Computed trials of a nanobody against a ChsH2 C-terminal OB-fold domain

The starting design is a nanobody (VHH) of 118 residues. Its target is a ChsH2 C-terminal OB-fold domain-containing protein from Actinomycetes, and the sequence used may be one domain of a longer protein. Every structure and binding effect described here is a model prediction, not an experimental finding, and whether any of these designs truly binds is unknown. Residues are numbered sequentially along each chain, not by an antibody scheme.

Target sequence: MVGKVARDAATAEFFDGTARGELLLRRCHDGHLSSPYATACETCAAADLTATPAKGGGTVVSHAAAHRRDGTTLPLVIVELDEGPWWWSCVVGAEPHEVTTGARVRLHHERADGGSEAVPVFRLVAA

Starting nanobody sequence: QVQLVETGGGLVQAGGSLRLSCATSGFDFSGLDRGWYRQAPGKERELVASITSGGSTDYADSVKGRFTISRDNAKNTISLEMNSLKPDDTAVYYCNIGFPFGILIENWGQGTQVTVSS

Predicted complex (target, then binder):
């Protein structure tokens, strides 16, 4: 379970996307996809980027366990999205030992409560 | 295993300076947002400064112009340079990790005490 989060002017577009169940990547005029934070294309440095939703599939590149204040353990992951960009997140519905490098994951969204923004997280893909 | 260790606190006179450091281990934190929080006795933990994975910073109004957050991804550290300290800055300071776009993970260390005497 992720903590409460609220948008600001700089993050509003990202959270409009998560409210639709999306993770908005940044796309340049040549079609290169960059991470959601990108202000210039990570491949060609073009500054005019548009939002495009990720398809939601990815592969775990790295993982670790974070021990939270409430005593729970959260599997942190770096996910390589099928589109190429890496995204830092967590896996829900699994214990840390169940998350391995190379595991397939799919985008999911959670909210802390009704006043919070939806947060992109991942679930392991069932075989 | 993710670990966070805060250092650099101490006792300082009003108007003085301190530099806090947060060593983080067990993962590559370059794609995460980071920040400093503080908690005074009997008060809620509050955000002091944040820095995104891309380097953009934000500050609580009470510390703007006096505090500077920075990050060094190669060392997995963040720092808080605190100048013109006031007694109201007295608190335990905690570093954090958060998912991009300000999403707090709630993984906290022991913190480091800052005490500012008048």
């Amino acid at each position: 379970m992720v903590g409460k989060v609220a948008r600001d002017a700089a993050t509003a577009e990202f959270f409009d996307g998560t409210a639709r169940g999306e993770l908005l990547l940044r796309r340049c005029h040549d079609g290169h996809l960059s991470s959601p934070y990108a202000t210039a294309c990570e491949t060609c440095a073009a500054a005019d980027l548009t939002a495009t939703p990720a398809k939601g599939g990815g592969t775990v590149v790295s993982h670790a366990a974070a021990h939270r204040r409430d005593g729970t353990t959260l599997p942190l992951v770096i996910v390589e999205l099928d589109e190429g960009p890496w995204w830092w997140s967590c896996v829900v519905g699994a214990e840390p030992h169940e998350v391995t490098t190379g595991a397939r994951v799919r985008l999911h969204h959670e909210r802390a409560d009704g006043g919070s923004e939806a947060v992109p997280v991942f679930r392991l893909v069932a075989a | 295993q993710v670990q966070l260790v805060e250092t650099g606190g101490g006792l300082v006179q009003a108007g003085g300076s301190l530099r806090l450091s947060c060593a983080t281990s067990g993962f590559d934190f370059s794609g995460l947002d980071r920040g400093w929080y503080r908690q005074a006795p009997g008060k809620e933990r509050e955000l002091v400064a944040s820095i995104t994975s891309g380097g953009s910073t934000d500050y609580a109004d009470s510390v703007k112009g006096r505090f500077t957050i920075s990050r060094d991804n190669a060392k997995n550290t963040i720092s808080l340079e605190m100048n013109s300290l006031k007694p109201d800055d007295t608190a335990v300071y905690y570093c954090n990790i958060g998912f991009p776009f300000g999403i707090l993970i709630e993984n906290w260390g022991q913190g480091t005490q800052v005490t500012v005497s008048s």

In the modelled complex, the binder lays its first and third CDR loops across the target's strands. Phe27 (CDR1) covers a largely nonpolar patch of Ser62, His63, Ala64, Leu76, Val77, Ile78 and Trp88. In CDR3, Phe99 packs on Leu74, Leu76, Trp88, Ser89 and Cys90, while Phe101 sits among target residues Thr11, Phe14, Phe15, Pro36, Tyr37 and Trp87. Ile103 rests on Val5, Phe15 and Val119. Backbone hydrogen bonds tie binder Val2 to target Ala65 and binder Glu106 to target Arg69. CDR2 contributes little beyond Thr52 against Tyr37. This is the first working design.

Trial 1. The mutation is tyrosine in place of Gly31, in CDR1. The glycine has only slight contact with target Trp88. In this model, the mutation appears to leave the binder much worse at binding the target, so the working design stays as it is. No reliable pose emerges for the variant, and its contacts cannot be read. A plausible inference is that a bulky ring does not fit where glycine leaves the loop close to the tryptophan.

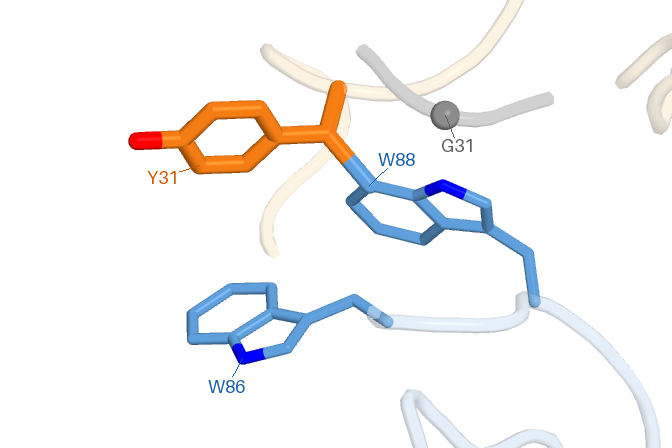
Tyrosine in place of Gly31, with the old side chain in gray, the new one in orange and target residues Trp86 and Trp88 in blue. The close-ups each come from a single predicted structure, whose polar contacts are dashed; the discussion ignores those that don't recur across predictions.

Trial 2. Consider arginine in place of Leu32 (CDR1) together with arginine in place of Phe99 (CDR3). Leu32 packs on target Trp88; Phe99 covers Leu74, Leu76, Trp88, Ser89 and Cys90. The pair is predicted to hurt binding badly, and neither mutation is kept. The model finds no dependable pose. Two positive charges facing a mostly nonpolar surface are a likely cause, though the trial cannot divide the blame between them.

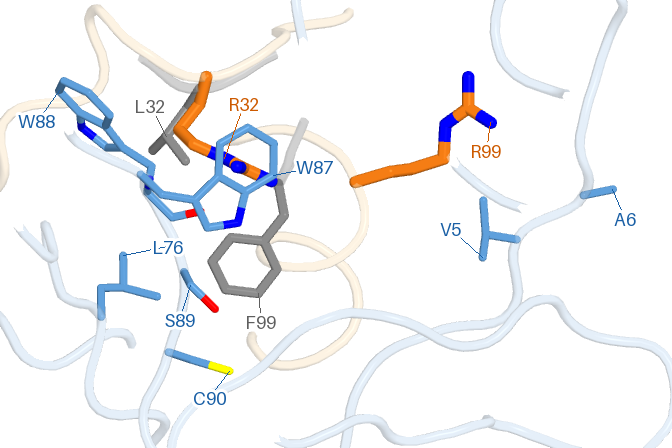
Arginine in place of Phe99 and of Leu32, laid onto the earlier design's pose, near target residues Leu76, Trp87, Trp88, Ser89 and Cys90.

Trial 3. The mutations are alanine in place of Phe27 and tyrosine in place of Phe101. Phe27 covers the strand patch from Ser62 to Ala64 and from Leu76 to Ile78, plus Trp88. Phe101 fills the pocket around Phe14, Phe15, Tyr37 and Trp87, and its backbone hydrogen-bonds to Tyr37. Predicted binding affinity following this pair turns out much lower, and the working design is unchanged. Again no trustworthy pose appears. Alanine is far too small to replace the Phe27 ring, which may account for much of the loss, but the tyrosine's share is unknown.

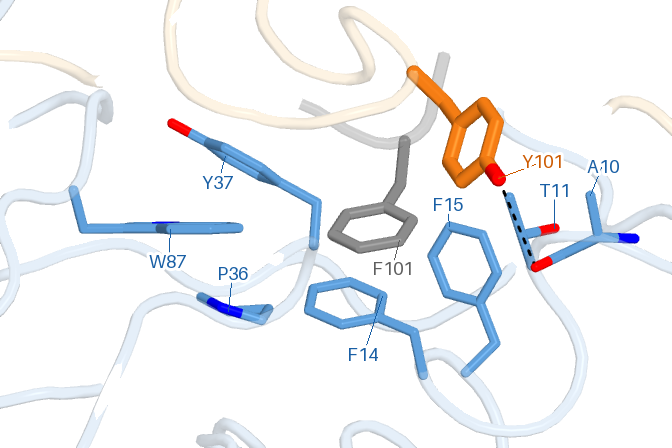
Tyrosine in place of Phe101, shown with target residues Thr11, Phe14, Phe15, Pro36, Tyr37 and Trp87.

Trial 4. Methionine replaces Phe27, and tyrosine replaces Leu104 in CDR3. Phe27 has the broad strand contacts already described; Leu104 only grazes target Gly3. This double variant is thought to leave the binder less able to bind the target, and it is set aside. Met27 still reaches Ala64, Leu76, Val77 and Ile78 but no longer Ser62, His63 or Trp88. Tyr104 touches Gly3 as lightly as leucine did, and Glu106 loses its backbone bond to Arg69. The missing aromatic ring at position 27 is one likely factor, though the two mutations are not separated.

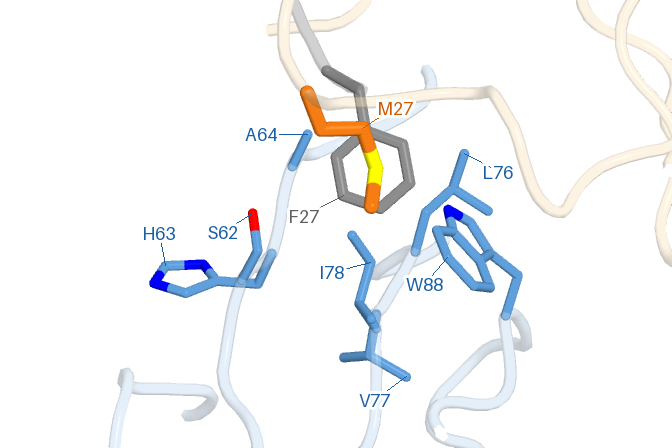
Methionine in place of Phe27, with target residues Ser62, His63, Ala64, Leu76, Val77, Ile78 and Trp88.

Trial 5. The mutations are glutamate in place of Phe27 and glycine in place of Asp33, both in CDR1. Phe27 sits on the nonpolar strand patch, while Asp33 packs on target Tyr37 and hydrogen-bonds to it. In this model, the pair appears to leave the binder much worse at binding the target, and the working design stands. Neither new residue holds a lasting contact. The pose shifts: Phe29 moves against Leu76, Ile78 and Trp88, while Val2 loses its packing on Ala65 and Ala66, and Asp28 its backbone bond to Trp88. A charged side chain probably suits the greasy patch poorly, but the loss of Asp33 may also matter.

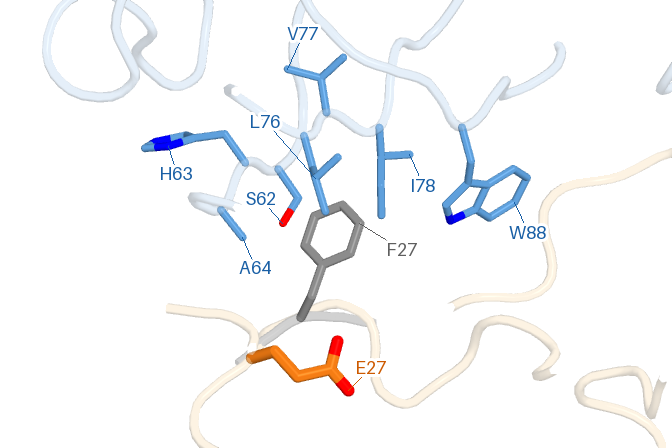
Glutamate in place of Phe27, with target residues Ser62, His63, Ala64, Leu76, Val77, Ile78 and Trp88.

Trial 6. Consider glycine in place of Phe101. The phenylalanine packs on Thr11, Phe14, Phe15, Pro36, Tyr37 and Trp87, and its backbone bonds to Tyr37. The mutation is predicted to help binding, and Gly101 enters the working design. The glycine makes only faint contact with Val5, Thr11, Phe15 and Tyr37. Elsewhere, Asn107 gains packing on Ala66 and Ile105 loses Leu76. So much lost packing would suggest the opposite result; the contacts do not explain this one.

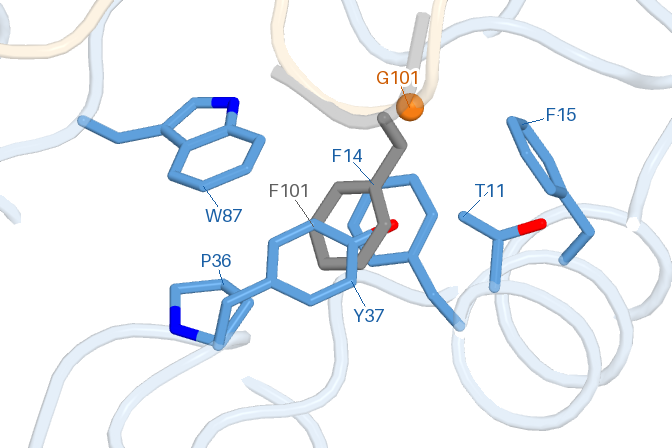
Glycine in place of Phe101, with target residues Thr11, Phe14, Phe15, Pro36, Tyr37 and Trp87.

Trial 7. The mutation is leucine in place of Phe27, made alone. The phenylalanine still covers the strand patch and Trp88. Predicted binding affinity following this mutation turns out much lower, and Phe27 is retained. The model gives no reliable pose. Leucine is nonpolar too, so the likely shortfall is the flat aromatic ring, which it cannot supply.

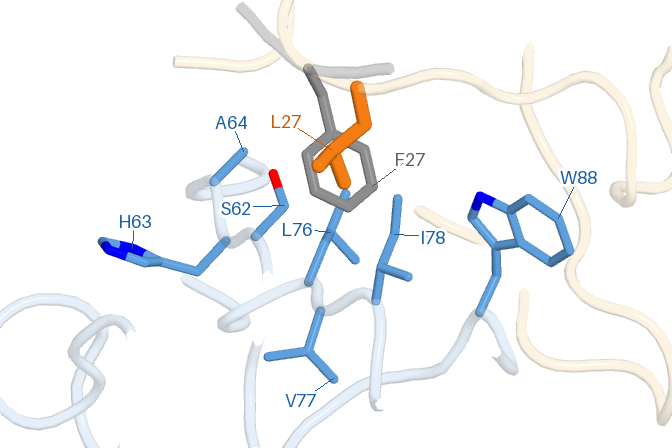
Leucine in place of Phe27, with target residues Ser62, His63, Ala64, Leu76, Val77, Ile78 and Trp88.

Trial 8. Asparagine replaces Asp28 (CDR1), and glutamate replaces Ile105 (CDR3). Each old residue holds the target through its backbone, Asp28 at Trp88 and Ile105 at Arg68. The double variant is thought to leave the binder much less able to bind the target, and neither mutation is adopted. With no dependable pose, the contacts offer no explanation. Glutamate's charge close to nonpolar Leu74 and Leu76 is a possible cause, but asparagine's effect is not isolated.

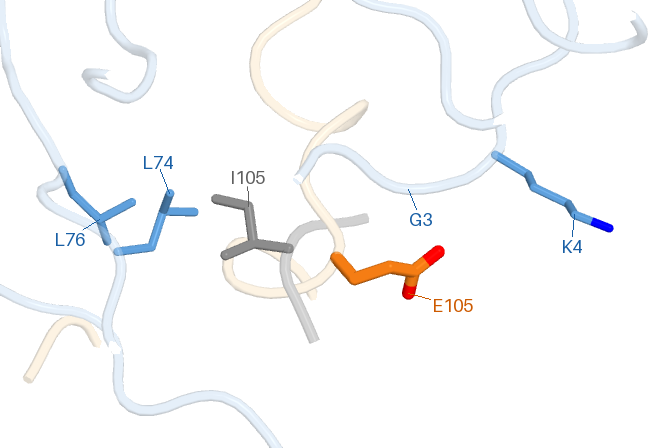
Glutamate in place of Ile105, with target residues Gly3, Lys4, Leu74 and Leu76.

Trial 9. The mutations are phenylalanine in place of Gly101 and tryptophan in place of Leu104. Gly101 has only faint contacts, and Leu104 merely grazes Gly3. In this model, the pair appears to leave the binder better at binding the target, and both mutations are carried forward. Phe101 again packs on Thr11, Phe14, Phe15, Pro36, Tyr37 and Trp87, while Trp104 pairs backbone to backbone with Gly3. Ile105 now packs on Arg68 and Leu74 but gives up its backbone bond to Arg68, which Glu106 takes over. The refilled aromatic pocket may help, yet the gain cannot be assigned to either mutation.

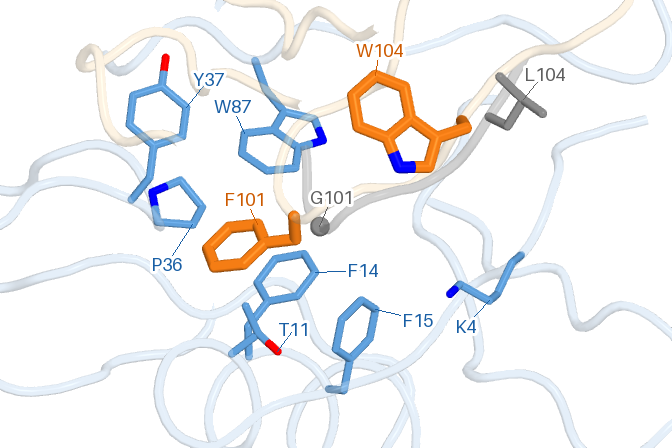
Phenylalanine in place of Gly101 and tryptophan in place of Leu104, with target residues Lys4, Thr11, Phe14, Phe15, Pro36, Tyr37 and Trp87.

Trial 10. Consider proline in place of Trp104 together with valine in place of Asn107. Trp104 has its backbone pairing with Gly3; Asn107 pairs with the Arg69 backbone and also hydrogen-bonds to and packs on Asp70. The pair is predicted to help binding, and both mutations join the working design. Pro104 keeps the Gly3 pairing and adds packing on Gly3 and Lys4. Val107 exchanges its polar contacts for packing on Ala66 and Arg68. Asp33 and the Phe101 backbone both regain hydrogen bonds to Tyr37. Valine's nonpolar side chain suits Ala66, but the two mutations are not tested apart.

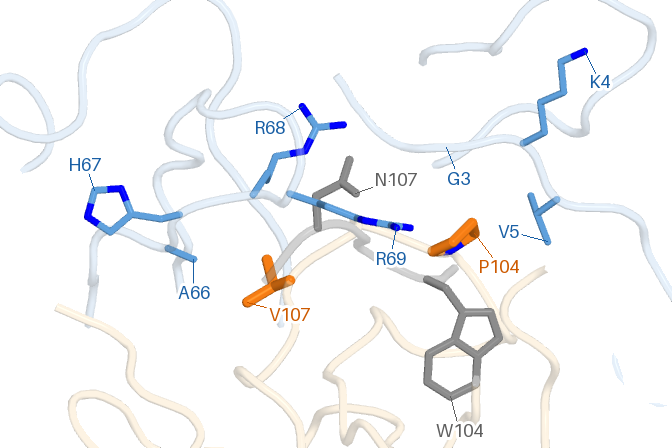
Proline in place of Trp104 and valine in place of Asn107, with target residues Gly3, Lys4, Val5, Ala66, His67, Arg68 and Arg69.

Trial 11. The mutations are aspartate in place of Thr52 (CDR2) and leucine in place of Phe99. Thr52 packs on Tyr37; Phe99 now packs on Val2, Leu76, Ser89 and Cys90 of the target. Predicted binding affinity following this pair turns out about unchanged, and the working design is kept. Asp52 still packs on Tyr37, while Leu99 retains only Ser89. Pro100 gains Trp88 and Ile105 gains target Val2, which may offset the thinner contact at 99.

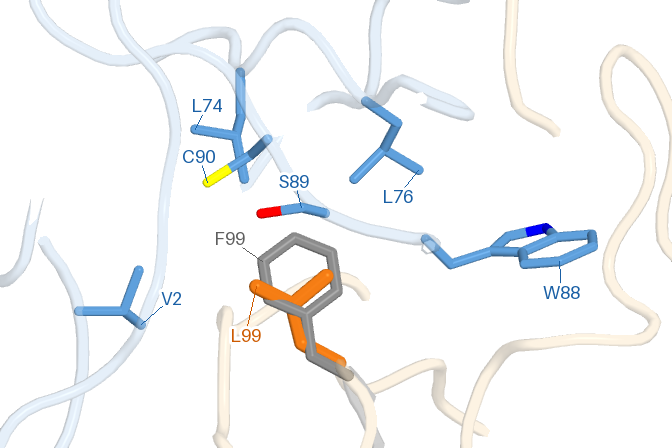
Leucine in place of Phe99, with target residues Val2, Leu74, Leu76, Trp88, Ser89 and Cys90.

Trial 12. Arginine replaces Gly54 in CDR2, where the glycine has no steady contact with the target. The variant is thought to leave the binder about as able to bind the target, so the glycine stays. Arg54 hydrogen-bonds to Ser35, packs on Tyr37 and forms a salt bridge with target Glu42. The charges match well, yet these added contacts bring no predicted gain, and the model does not show why.

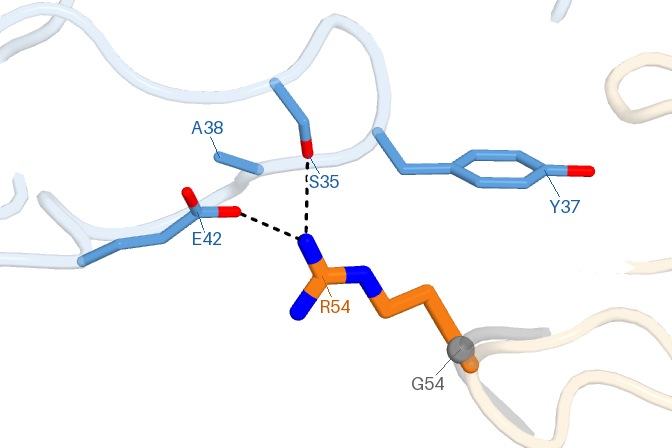
Arginine in place of Gly54, with target residues Ser35, Tyr37, Ala38 and Glu42.

Trial 13. The mutations are isoleucine in place of Phe99 and tyrosine in place of Pro100. Phe99 packs on Val2, Leu76, Ser89 and Cys90; Pro100 packs on Tyr37 and Trp87. In this model, the pair appears to leave the binder much worse at binding the target, and neither is taken up. Ile99 only brushes Ser89, Val119 and Pro120, while Tyr100 keeps both of proline's partners. Asp28 loses Ile78, and Ile103 loses target Val2. Thin contact at 99 is not a sufficient explanation, since leucine there, beside Asp52, costs little. The cause stays open.

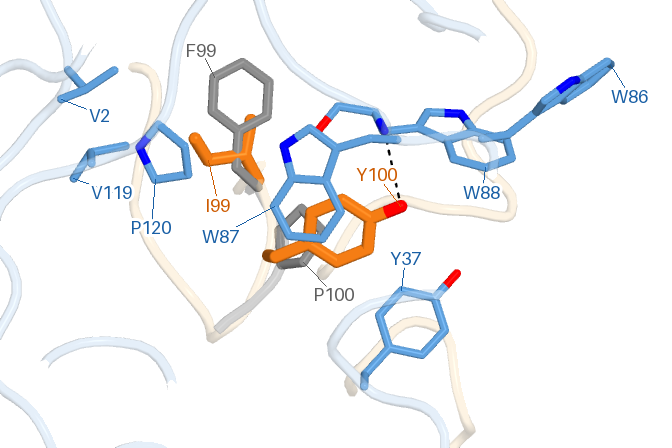
Isoleucine in place of Phe99 and tyrosine in place of Pro100, with target residues Val2, Tyr37, Trp86, Trp87, Trp88, Val119 and Pro120.

Trial 14. Consider glutamate in place of Phe101 together with methionine in place of Ile103. Phe101 fills its aromatic pocket, and Ile103 packs on Val2, Val5, Phe15 and Val119. The pair is predicted to hurt binding badly, and the working design remains. Glu101 still packs on Phe14, Phe15 and Tyr37 and hydrogen-bonds to Tyr37, but Met103 keeps only Val2 and Val5. Asp33 also loses its hydrogen bond to Tyr37. A negative charge among aromatic rings is a likely cost, with methionine's part unresolved.

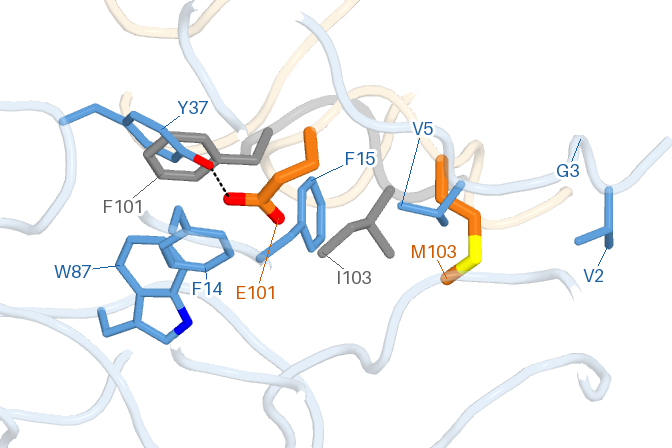
Glutamate in place of Phe101 and methionine in place of Ile103, with target residues Val2, Gly3, Val5, Phe14, Phe15, Tyr37 and Trp87.

Trial 15. The mutations are alanine in place of Gly31 and tryptophan in place of Glu106. Gly31 lies lightly against Trp88, and Glu106 pairs backbone to backbone with Arg69. Predicted binding affinity following this pair turns out much lower, and both original residues stay. Ala31 packs on Trp88 and Trp106 on Gly3, but the pairing with Arg69 is gone, as are the hydrogen bonds from Asp33 and the Phe101 backbone to Tyr37. These losses fit the result, though they cannot be traced to one mutation.

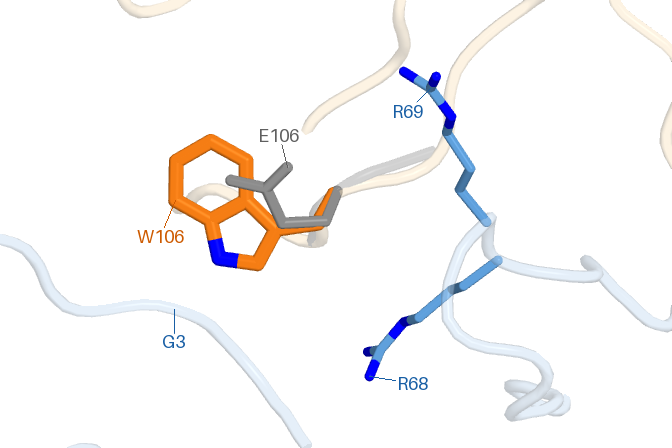
Tryptophan in place of Glu106, with target residues Gly3, Arg68 and Arg69.

Trial 16. Tyrosine replaces Ile105, whose backbone bonds to Arg68 and whose side chain packs on Leu74. The variant is thought to leave the binder much less able to bind the target, and isoleucine is kept. Tyr105 packs on Leu74 and Cys90 but loses the Arg68 bond. Nearby, Phe99 and Ile103 both let go of target Val2. The larger ring probably crowds its neighbors.

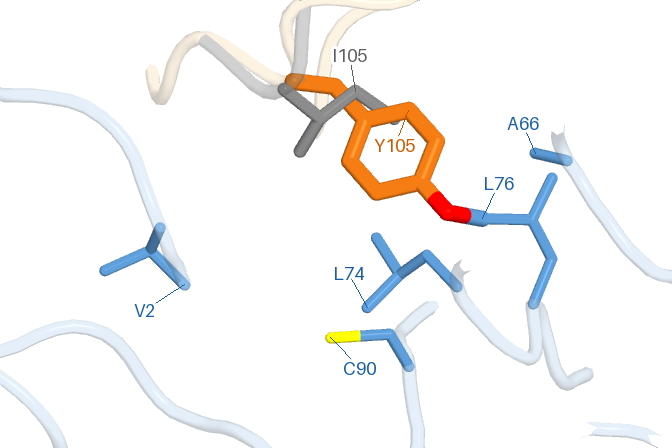
Tyrosine in place of Ile105, with target residues Val2, Ala66, Leu74, Leu76 and Cys90.

Trial 17. The mutation is phenylalanine in place of the same Ile105, with the same starting contacts at Arg68 and Leu74. In this model, it appears to leave the binder much worse at binding the target, and it is not carried forward. Phe105 packs on Ala66, Leu74 and Leu76, more than isoleucine does, but the backbone bond to Arg68 is lost, along with packing by Val2 on Ala65 and by Val107 on Ala66. Bulk is again the likely problem, since this ring carries no polar group.

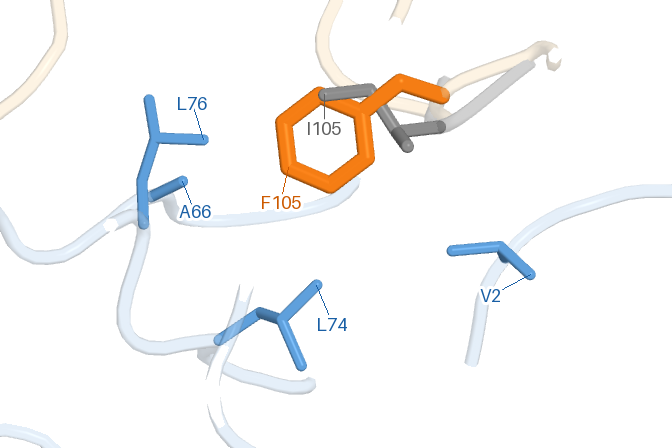
Phenylalanine in place of Ile105, with target residues Val2, Ala66, Leu74 and Leu76.

Trial 18. Consider tryptophan in place of Ile103, which packs on Val2, Val5, Phe15 and Val119. The mutation is predicted to hurt binding badly, and Ile103 remains. Trp103 touches more of the target, namely Val2, Gly3, Val5, Cys90, Val119 and Val121, but it loses Phe15, and Pro104 loses its backbone pairing with Gly3. Tryptophan's size probably disturbs the loop more than its extra contacts repay.

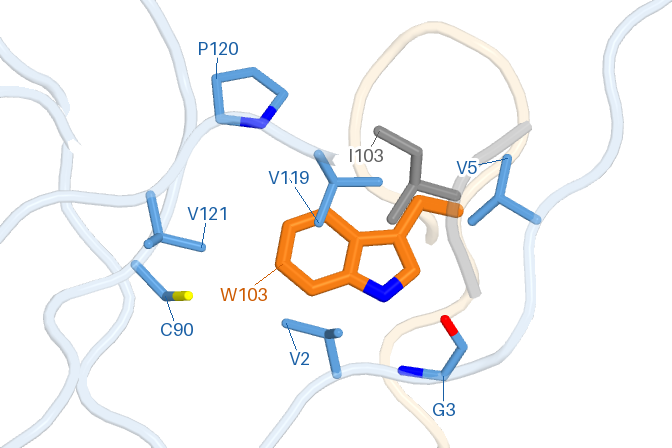
Tryptophan in place of Ile103, with target residues Val2, Gly3, Val5, Cys90, Val119, Pro120 and Val121.

The best design overall is the one adopted in Trial 10. It differs from the start by proline in place of Leu104 and valine in place of Asn107, with Phe101 restored, and its predicted binding is far better than the starting design's.

Final nanobody sequence: QVQLVETGGGLVQAGGSLRLSCATSGFDFSGLDRGWYRQAPGKERELVASITSGGSTDYADSVKGRFTISRDNAKNTISLEMNSLKPDDTAVYYCNIGFPFGIPIEVWGQGTQVTVSS

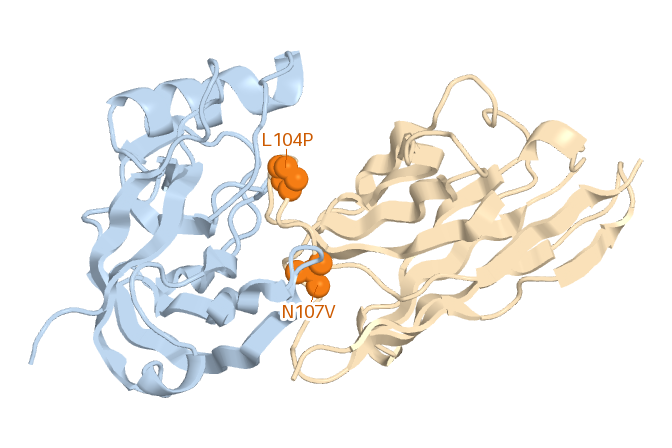
The whole final complex, with the target in pale blue, the binder in pale orange and the side chains that differ from the start as orange spheres.

What this target wants from a binder, as far as the predictions show, is a nonpolar surface of well-chosen size, held in place by backbone hydrogen bonds. The clearest preference is for phenylalanine at binder position 27, over the patch formed by Ala64, Leu76, Val77, Ile78 and Trp88. Leucine alone fails there, and alanine, methionine and glutamate fare poorly in combinations. Position 105 favors isoleucine over either aromatic residue tested, and position 103 favors isoleucine over tryptophan. At both, more contact does not mean better predicted binding.

Other preferences are less certain. Position 101 suits phenylalanine in the final design, facing Phe14, Phe15, Tyr37 and Trp87, but glycine improves on it in the original loop, so its value seems to depend on its neighbors. Glutamate there looks unwise. Position 99 appears to accept leucine, while arginine and isoleucine appear only in losing pairs. Proline at 104 and valine at 107 are favored together, against Gly3, Lys4, Ala66 and Arg68, with their separate shares unknown.

The predictions also favor keeping Gly31 small, since tyrosine fails there, and preserving the backbone pairing between Glu106 and target Arg69. CDR2 offers little leverage: a new salt bridge from position 54 changes nothing noticeable. The things to avoid are charge placed against the nonpolar strands and oversized rings in the tight parts of CDR3.